Engineer: The target is a bacterial DUF3658 domain-containing protein, possibly just one domain of it. Our antibody Fv is modelled against a site made largely of loops, with some helix and strand.

Target: MTTSEIDDSILSVLGERWKKVARVVVEVAQRTGGTSASQSDNYETISQRIEALVGDGRLEAQGNIKNWRFSEVRRSESGHYKSSQ

Starting VH and VL: VH: EVQLVESGGGLVQPGGSLRLSCAASGFTIDDYLMHWVRQAPGKGLEWVASIRQEGGFISYADSVKGRFTISADTSKNTAYLQMNSLRAEDTAVYYCARTDPGLGNNPFYPGYAFDYWGQGTLVTVSS VL: DIQMTQSPSSLSASVGDRVTITCRASQSDDDEVAWYQQKPGKAPKLLIYSDDNLHSGVPSRFSGSRSGTDFTLTISSLQPEDFATYYCQQAESFPLTFGQGTKVEIK

Backbone model:
């Protein structure tokens, strides 16, 4: 799976409402159909893409997003894409 | 035995400040979500703020953002609510509560239910 | 923000009655709901978490259920100690929100 495909899947499960990072990771992993032999590696890959999307300004975060159970993300308002260039 | 004991309530003028304390015993607060919930006289419950010291999670209700600060001191096993720029509508009993992140079996994780509450402390904001 | 619309706002019942209280969430998400009991002058007490899980020490006459965005607290046989105000809470995502409460009174 490409970085772009993972990013699109993350964005597809998020909207304006805050959502637990742990829920995003599990939902994206289920939707992308990763192999059962590397499920924890798939979760970590998705988590790293969430971090990247927060760093790019495409997602907002509250809490430390490395702590999946006690952090939340949501889509940023339109226009944040310009600030990440 | 899990216990939460609030203190620091009282009478204060509008624009004034108070600091509430929530002393915890029977558990260490650093691994739990700690919350403040208020109830105006004769009214329902309103969530105010939450903190998890481990990991640095903090969230506020819109009605208190910029005026209230939640914090925790793990060495004293105590959570705090610093309330500044107080208004008449802040008059309420303030409860401390916790969320046990290990509570229940959820396919993704436990939710944010408040499994233990303190007795409450009254804050009155009046001229 | 998820708003919880609780109904009824009050009800009168007799000991032994079956009591049903409903909360409706404003959005169709995978929300989780908790239920609390509050007696006058006391703090709330957790009854049900994650829609239908009984908290430790809560009598089995209390139960929770869910149908879509409708969440229900049921007391199968009302006891004298159950006359109180009951609150539902959206417990899935911040900001956390409560229903307005249901007062259960002696008929």

Analyst: Every structure and binding effect we discuss is computed, not measured. The site offers basic side chains at Arg17, Lys20, Arg23 and Arg69, and nonpolar ones at Ala22, Val26 and Phe70. Numbering runs sequentially along each chain, without an antibody scheme. Binder residues carry VH or VL; the others are the target's.

Engineer: VH Tyr109 rests against Ala22 and Arg23. Would VH p.Tyr109Asp be a gain or a loss for binding?

Analyst: A predicted loss, so the starting design remains the parent, our best so far. The variant has no reliable pose. In these surroundings, aspartate may not make up for the ring's packing.

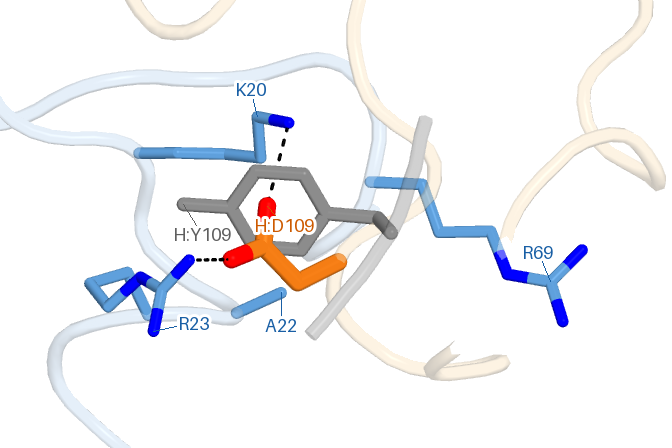
VH p.Tyr109Asp is shown near Ala22 and Arg23, with the old side chain gray, the new one orange and target residues blue. Each close-up shows one of several predicted models, with close polar atoms joined by dashes; a bond that most other predictions lack is treated as absent in the text.

Engineer: VL Asp30 sits near Glu27, another negative charge. Would a VL p.Asp30Trp variant lose grip?

Analyst: No, its predicted grip stays about the same, and the parent stands. Tryptophan removes the like-charge pairing and lies against Arg17, but VL Asp29 loses its salt bridge to that arginine. The effects may cancel.

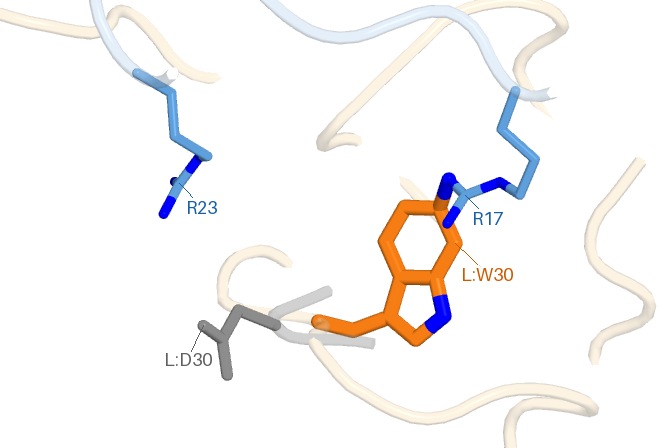
VL p.Asp30Trp is shown with Arg17 and Arg23.

Engineer: VH Pro110, in CDR-H3, contacts Arg69. Does VH p.Pro110Tyr make a better or a worse binder?

Analyst: A better one, by prediction, and it becomes the parent. Tyrosine covers Arg69 and Phe70, and its backbone hydrogen-bonds to Lys20. The backbone of VH Asn106 gains a bond to Arg69, though VH Leu33 loses touch with Phe70. A broad ring and a less constrained backbone probably suit this patch.

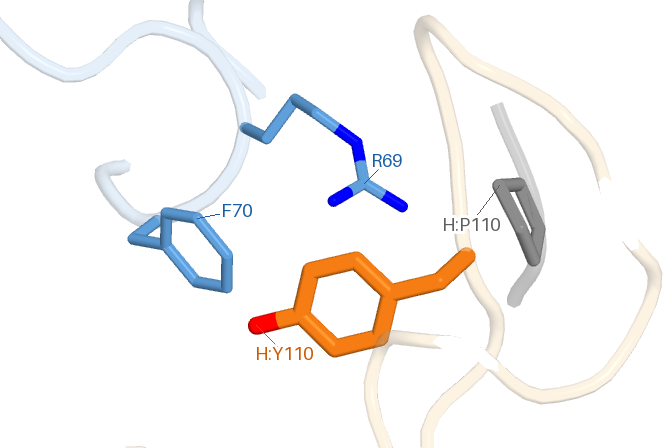
VH p.Pro110Tyr is shown with Arg69 and Phe70.

Engineer: VH Phe108 now only grazes Ala22 and Arg69. Tell me whether VH p.Phe108Gly affects binding.

Analyst: It seems to: predicted binding weakens sharply, with no dependable pose. Even a lightly touching side chain may support the loop, and glycine adds flexibility. We keep the parent.

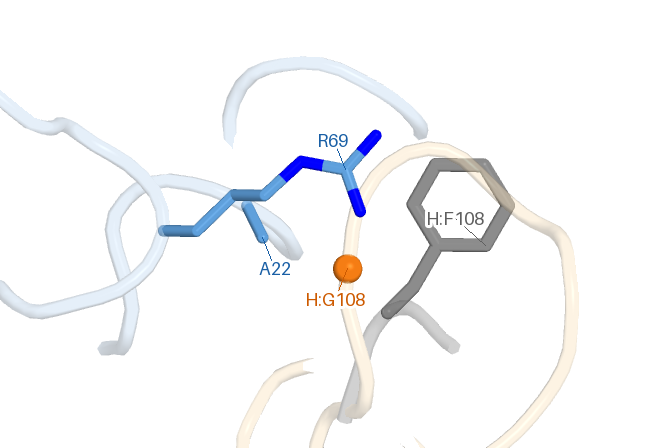
VH p.Phe108Gly is shown with Ala22 and Arg69.

Engineer: VH Gly55 brushes Gly63 and Asn64, while VL Ser93 hydrogen-bonds to Arg17. Is VH p.Gly55Ala + VL p.Ser93Thr a gain or a loss?

Analyst: A large predicted loss, so neither is kept. Each adds only a methyl group, which might crowd a tight spot, but the pose is uncertain and I cannot assign the blame.

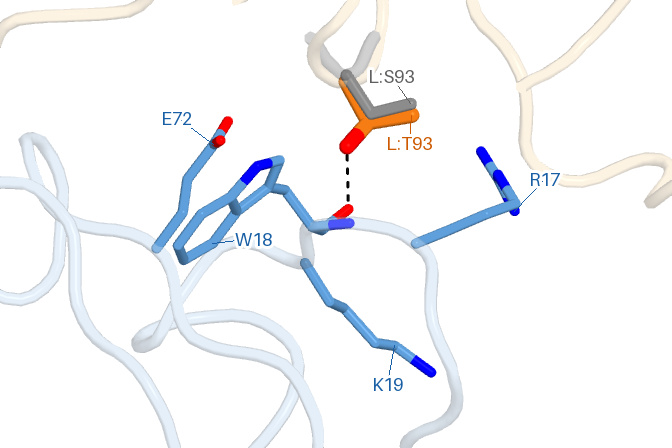
VL p.Ser93Thr is shown with Arg17, Trp18, Lys19 and Glu72.

Engineer: VL Glu32 has no consistent target contact, and VH Gly55 still skims Gly63 and Asn64. Would VH p.Gly55Leu + VL p.Glu32Arg lose grip?

Analyst: Yes, its predicted grip loosens greatly, and the parent stays. No trustworthy pose emerges. Leucine could strain the CDR-H2 turn, or arginine could be unwelcome near a basic site.

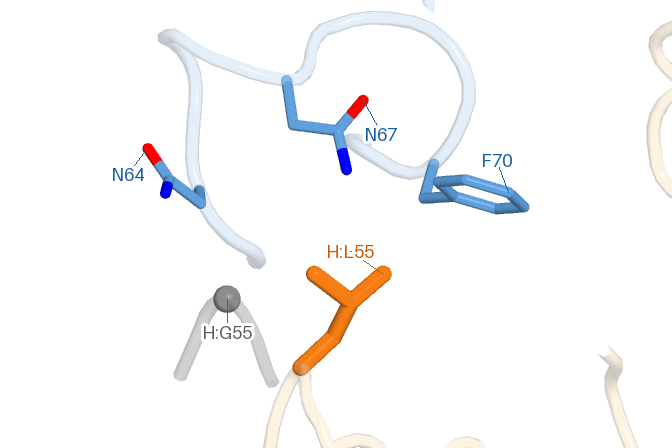
VH p.Gly55Leu is shown with Asn64, Asn67 and Phe70.

Engineer: VH Tyr110 engages Lys20, Arg69 and Phe70, and VL Asp29 forms a salt bridge with Arg17. Is VH p.Tyr110Phe + VL p.Asp29His a better or a worse binder?

Analyst: Neither; it is predicted to be comparable and is not adopted. Phenylalanine keeps tyrosine's contacts, suggesting the hydroxyl is dispensable. Histidine makes no lasting contact, and Arg17 also loses its bonds to VL Asp31 and VL Ser93 while gaining one to VL Gln27. That network seems able to rearrange.

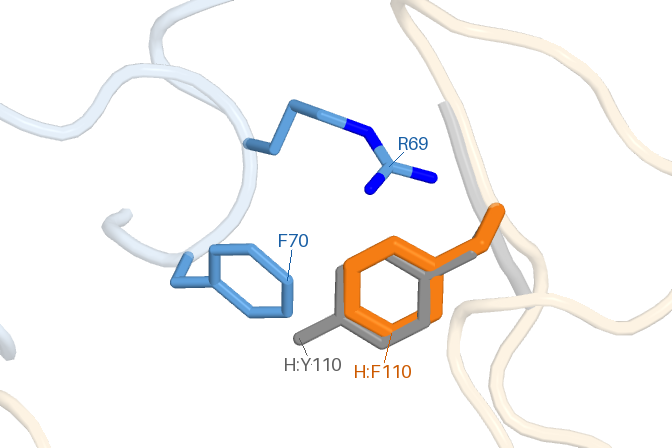
VH p.Tyr110Phe is shown with Arg69 and Phe70.

Engineer: Back to VH Phe108 and its faint contact with Ala22 and Arg69. Tell me whether VH p.Phe108Glu affects binding.

Analyst: It seems to: computed binding is much weaker, so the parent holds. The variant cannot be placed with confidence. Since glycine also fares badly, I infer that this position needs nonpolar bulk.

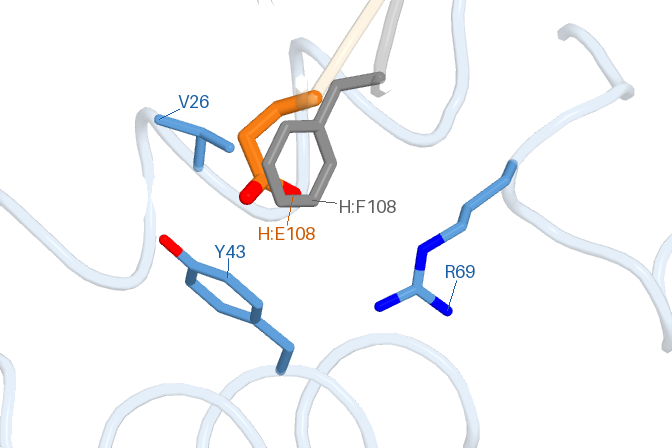
VH p.Phe108Glu is shown with Val26, Tyr43 and Arg69.

Engineer: VH Ser59 hydrogen-bonds to Gln62, and VH Tyr110 lies over Arg69 and Phe70 with its backbone bonded to Lys20. Would VH p.Ser59Gln + VH p.Tyr110Asp be a gain or a loss?

Analyst: A heavy predicted loss, without a settled pose, and both are dropped. Removing the ring from Phe70 is a plausible cause, though the glutamine could contribute.

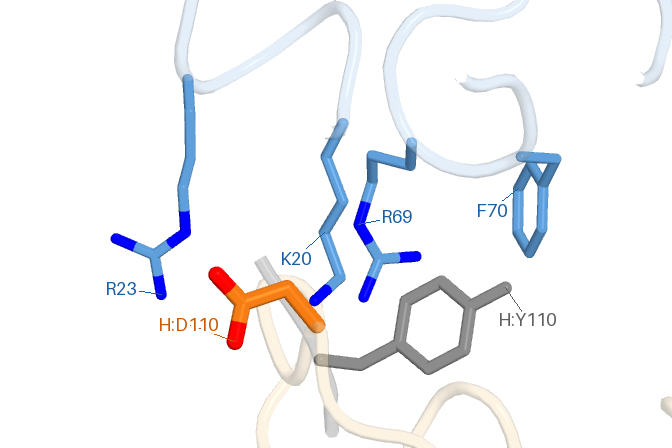
VH p.Tyr110Asp is laid onto the parent's pose beside Lys20, Arg23, Arg69 and Phe70.

Engineer: VL Asp30 remains near Glu27, and VL Glu32 has no regular target partner. If VL p.Asp30Thr + VL p.Glu32Arg were made, would it lose grip?

Analyst: Yes, its modelled grip is far looser and its pose unclear, so the parent stays. Both variants with arginine at VL 32 do badly, which casts suspicion on the charge reversal, but neither isolates it.

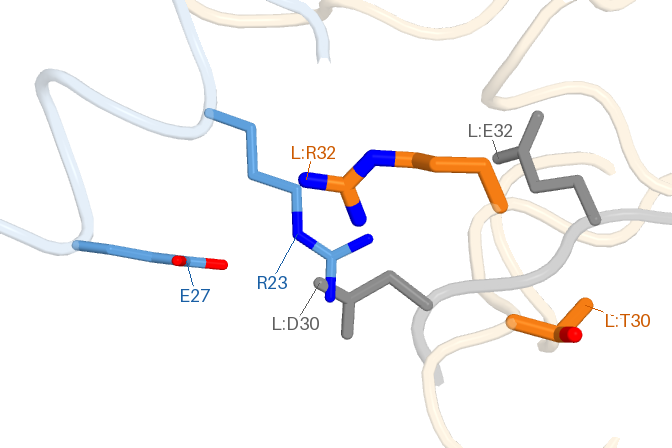
VL p.Asp30Thr + VL p.Glu32Arg is shown with Arg23 and Glu27.

Engineer: VH Leu33, in CDR-H1, currently makes no stable target contact. Does VH p.Leu33Phe give a better or a worse binder?

Analyst: A better binder in the predictions, and our new parent. Phenylalanine reaches Phe70, probably filling a gap with ring-to-ring packing. VH Phe108 also settles against Ala22, and VH Tyr110 gains a hydrogen bond to the backbone of Arg69.

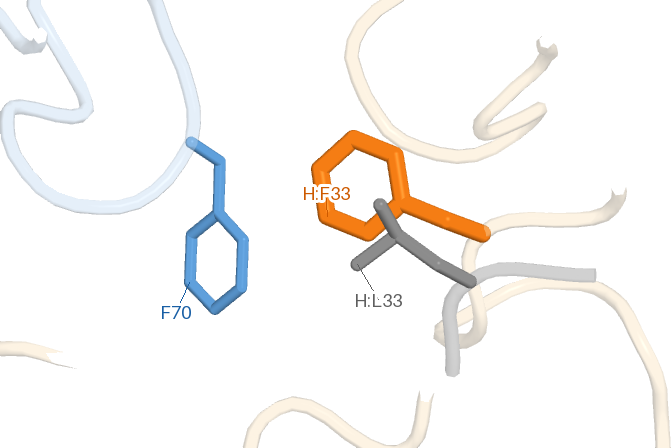
VH p.Leu33Phe is shown with Phe70.

Engineer: VH Ser59 still hydrogen-bonds to Gln62. Tell me whether VH p.Ser59Tyr affects binding.

Analyst: It doesn't appear to in the predictions, so serine stays. Tyrosine contacts Trp18 and Gln62 and hydrogen-bonds to Glu72, but neighbouring CDR-H2 contacts shift and VH Tyr110 loses its bond to Arg69. This looks like an even trade.

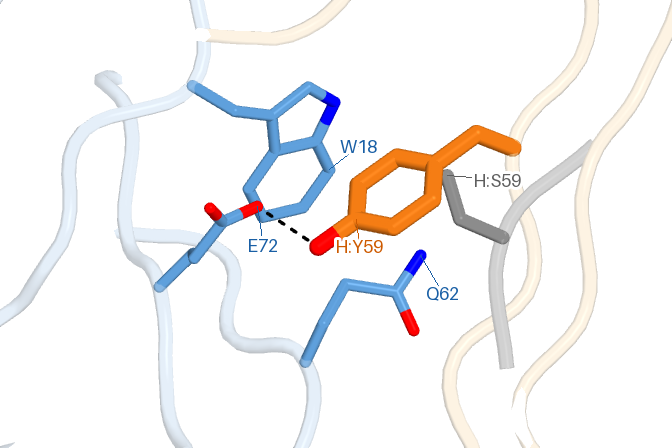
VH p.Ser59Tyr is shown with Trp18, Gln62 and Glu72.

Engineer: VH Phe57 touches Gln62, Gly63, Ser71 and Glu72, and VH Tyr109 touches Ala22 and Arg23. Is VH p.Phe57Leu + VH p.Tyr109Phe a gain or a loss?

Analyst: Neither one, as computed, and the parent is unchanged. Leucine keeps all those contacts except Ser71. The new phenylalanine adds Val26, while VH Phe108 loses Ala22 and Val26, so these neighbouring rings may compete for one surface.

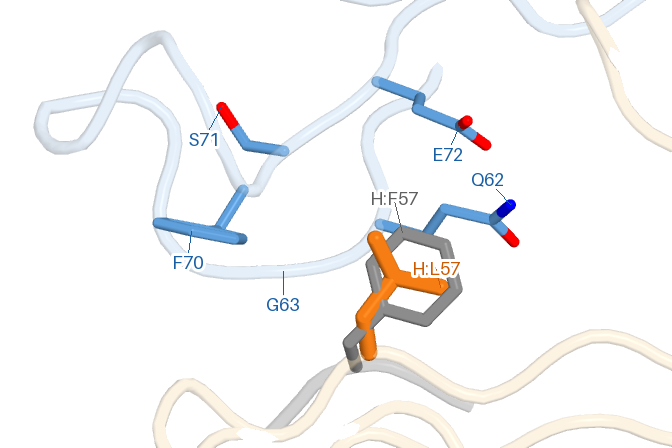
VH p.Phe57Leu is shown with Gln62, Gly63, Ser71 and Glu72.

Engineer: VH Arg52 leans on Phe70. Would VH p.Arg52Pro lose grip?

Analyst: Yes, its expected grip loosens drastically, so arginine stays. Proline scarcely reaches Phe70, and although VH Gln53 and VH Phe57 pick up that ring, VH Asn106 loses its bond to Arg69 and VH Tyr109 leaves Ala22. Proline probably removes useful packing and distorts the backbone.

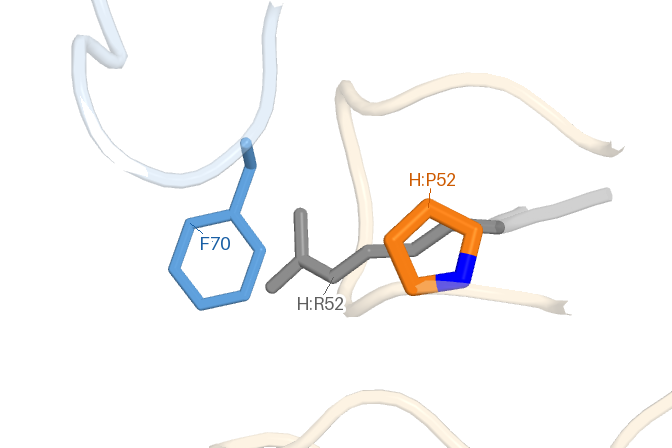
VH p.Arg52Pro is shown with Phe70.

Engineer: VH Phe108 sits against Ala22 and Val26, and VH Tyr109 against Ala22 and Arg23. Does VH p.Phe108Leu + VH p.Tyr109Asp make a better or a worse binder?

Analyst: A far better one, by prediction, and it becomes the parent. Leucine keeps Ala22 and Val26 and adds Tyr43, Trp68 and Arg69, while aspartate forms a salt bridge with Arg23. The backbones of VH Asn106 and VH Pro107 give up their bonds to Arg69.

The same aspartate alone is a predicted loss in the starting design. Perhaps branched leucine fits the nonpolar hollow better than a flat ring and positions the charge. But VH 33 and VH 110 also differ now, and neither new substitution can take sole credit.

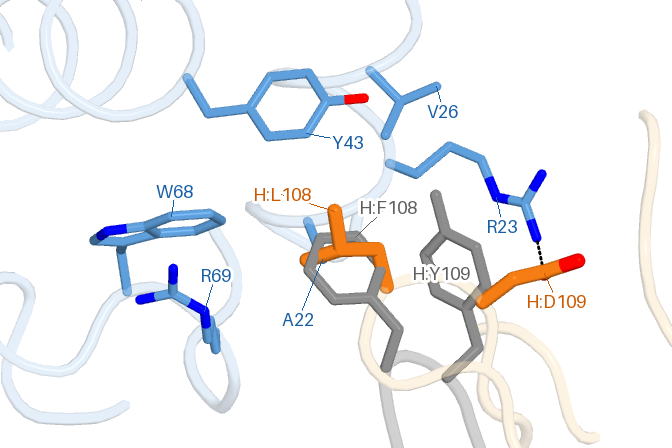
VH p.Phe108Leu + VH p.Tyr109Asp is shown with Ala22, Arg23, Val26, Tyr43, Trp68 and Arg69.

Engineer: VH Gly55 now shares a backbone hydrogen bond with Asn64, and VL Asp31 has a salt bridge to Arg17. Tell me whether VH p.Gly55Ala + VL p.Asp31Val affects binding.

Analyst: It seems to: predicted binding weakens, and we keep the parent. Alanine preserves the backbone bond, whereas valine has no persistent target contact. The lost salt bridge is a likely cause, though every variant replacing this glycine also fares worse.

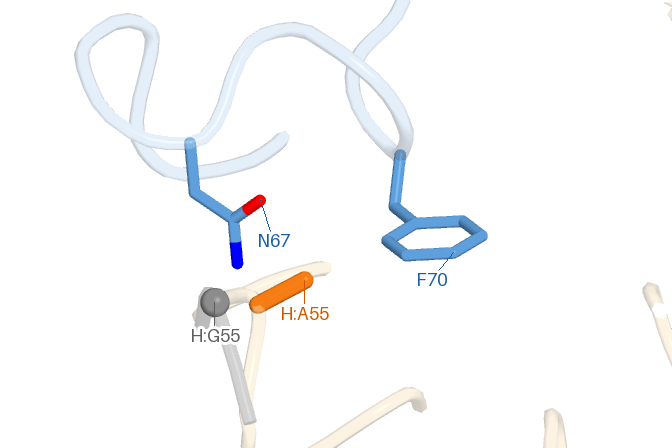
VH p.Gly55Ala is shown with Asn67 and Phe70.

Engineer: VH Tyr110 lies against Lys20 and Phe70 and hydrogen-bonds to Lys20 and the backbone of Arg69. Would VH p.Tyr110Trp be a gain or a loss?

Analyst: Neither one, by prediction, so tyrosine stays. Tryptophan reproduces those contacts, while VH Leu108 loses Ala22 and Arg69. The larger ring seems tolerated without adding anything.

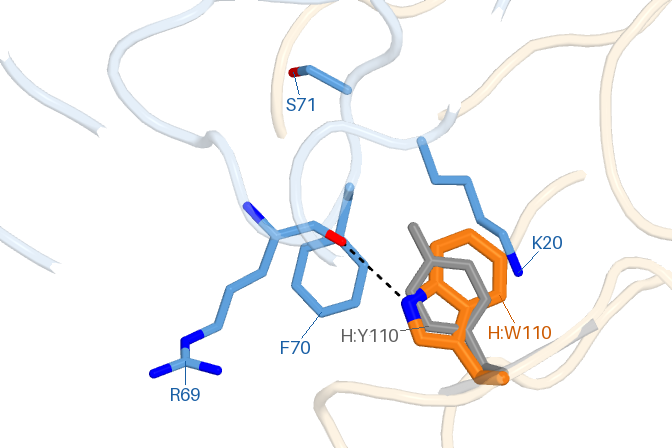
VH p.Tyr110Trp is shown with Lys20, Arg69, Phe70 and Ser71.

Engineer: Which design comes out best overall?

Analyst: The one carrying VH p.Leu33Phe + VH p.Phe108Leu + VH p.Tyr109Asp + VH p.Pro110Tyr, with VL unchanged. It is predicted to bind far better than the start, and its interface is modelled with confidence.

Its sequences: VH: EVQLVESGGGLVQPGGSLRLSCAASGFTIDDYFMHWVRQAPGKGLEWVASIRQEGGFISYADSVKGRFTISADTSKNTAYLQMNSLRAEDTAVYYCARTDPGLGNNPLDYGYAFDYWGQGTLVTVSS VL: DIQMTQSPSSLSASVGDRVTITCRASQSDDDEVAWYQQKPGKAPKLLIYSDDNLHSGVPSRFSGSRSGTDFTLTISSLQPEDFATYYCQQAESFPLTFGQGTKVEIK

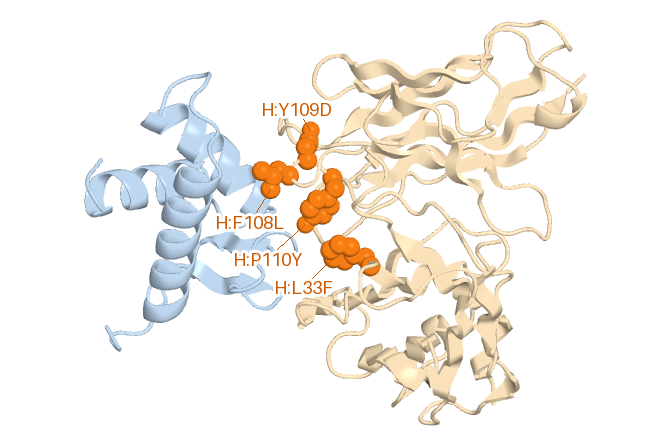
The whole final complex is shown with the target pale blue, the binder pale orange and the side chains that differ from the start as orange spheres.

Engineer: What does this target want from a binder?

Analyst: The predictions favor surrounding Phe70 with aromatic rings at VH 33 and VH 110 and the long side chain of VH Arg52. Tyrosine, phenylalanine and tryptophan all appear acceptable at VH 110. They favor leucine at VH 108, among Ala22, Val26, Tyr43 and Trp68, together with aspartate at VH 109 facing Arg23. Other acids meet the basic surface too: VL Asp29 and VL Asp31 at Arg17, and VL Glu92 at Lys20 and Arg23.

They disfavor glycine or glutamate at VH 108, proline at VH 52, and aspartate at VH 109 in the original surroundings. On evidence from paired substitutions only, they also caution against replacing VH Gly55, putting aspartate at VH 110, removing the charge at VL 31 or reversing it at VL 32.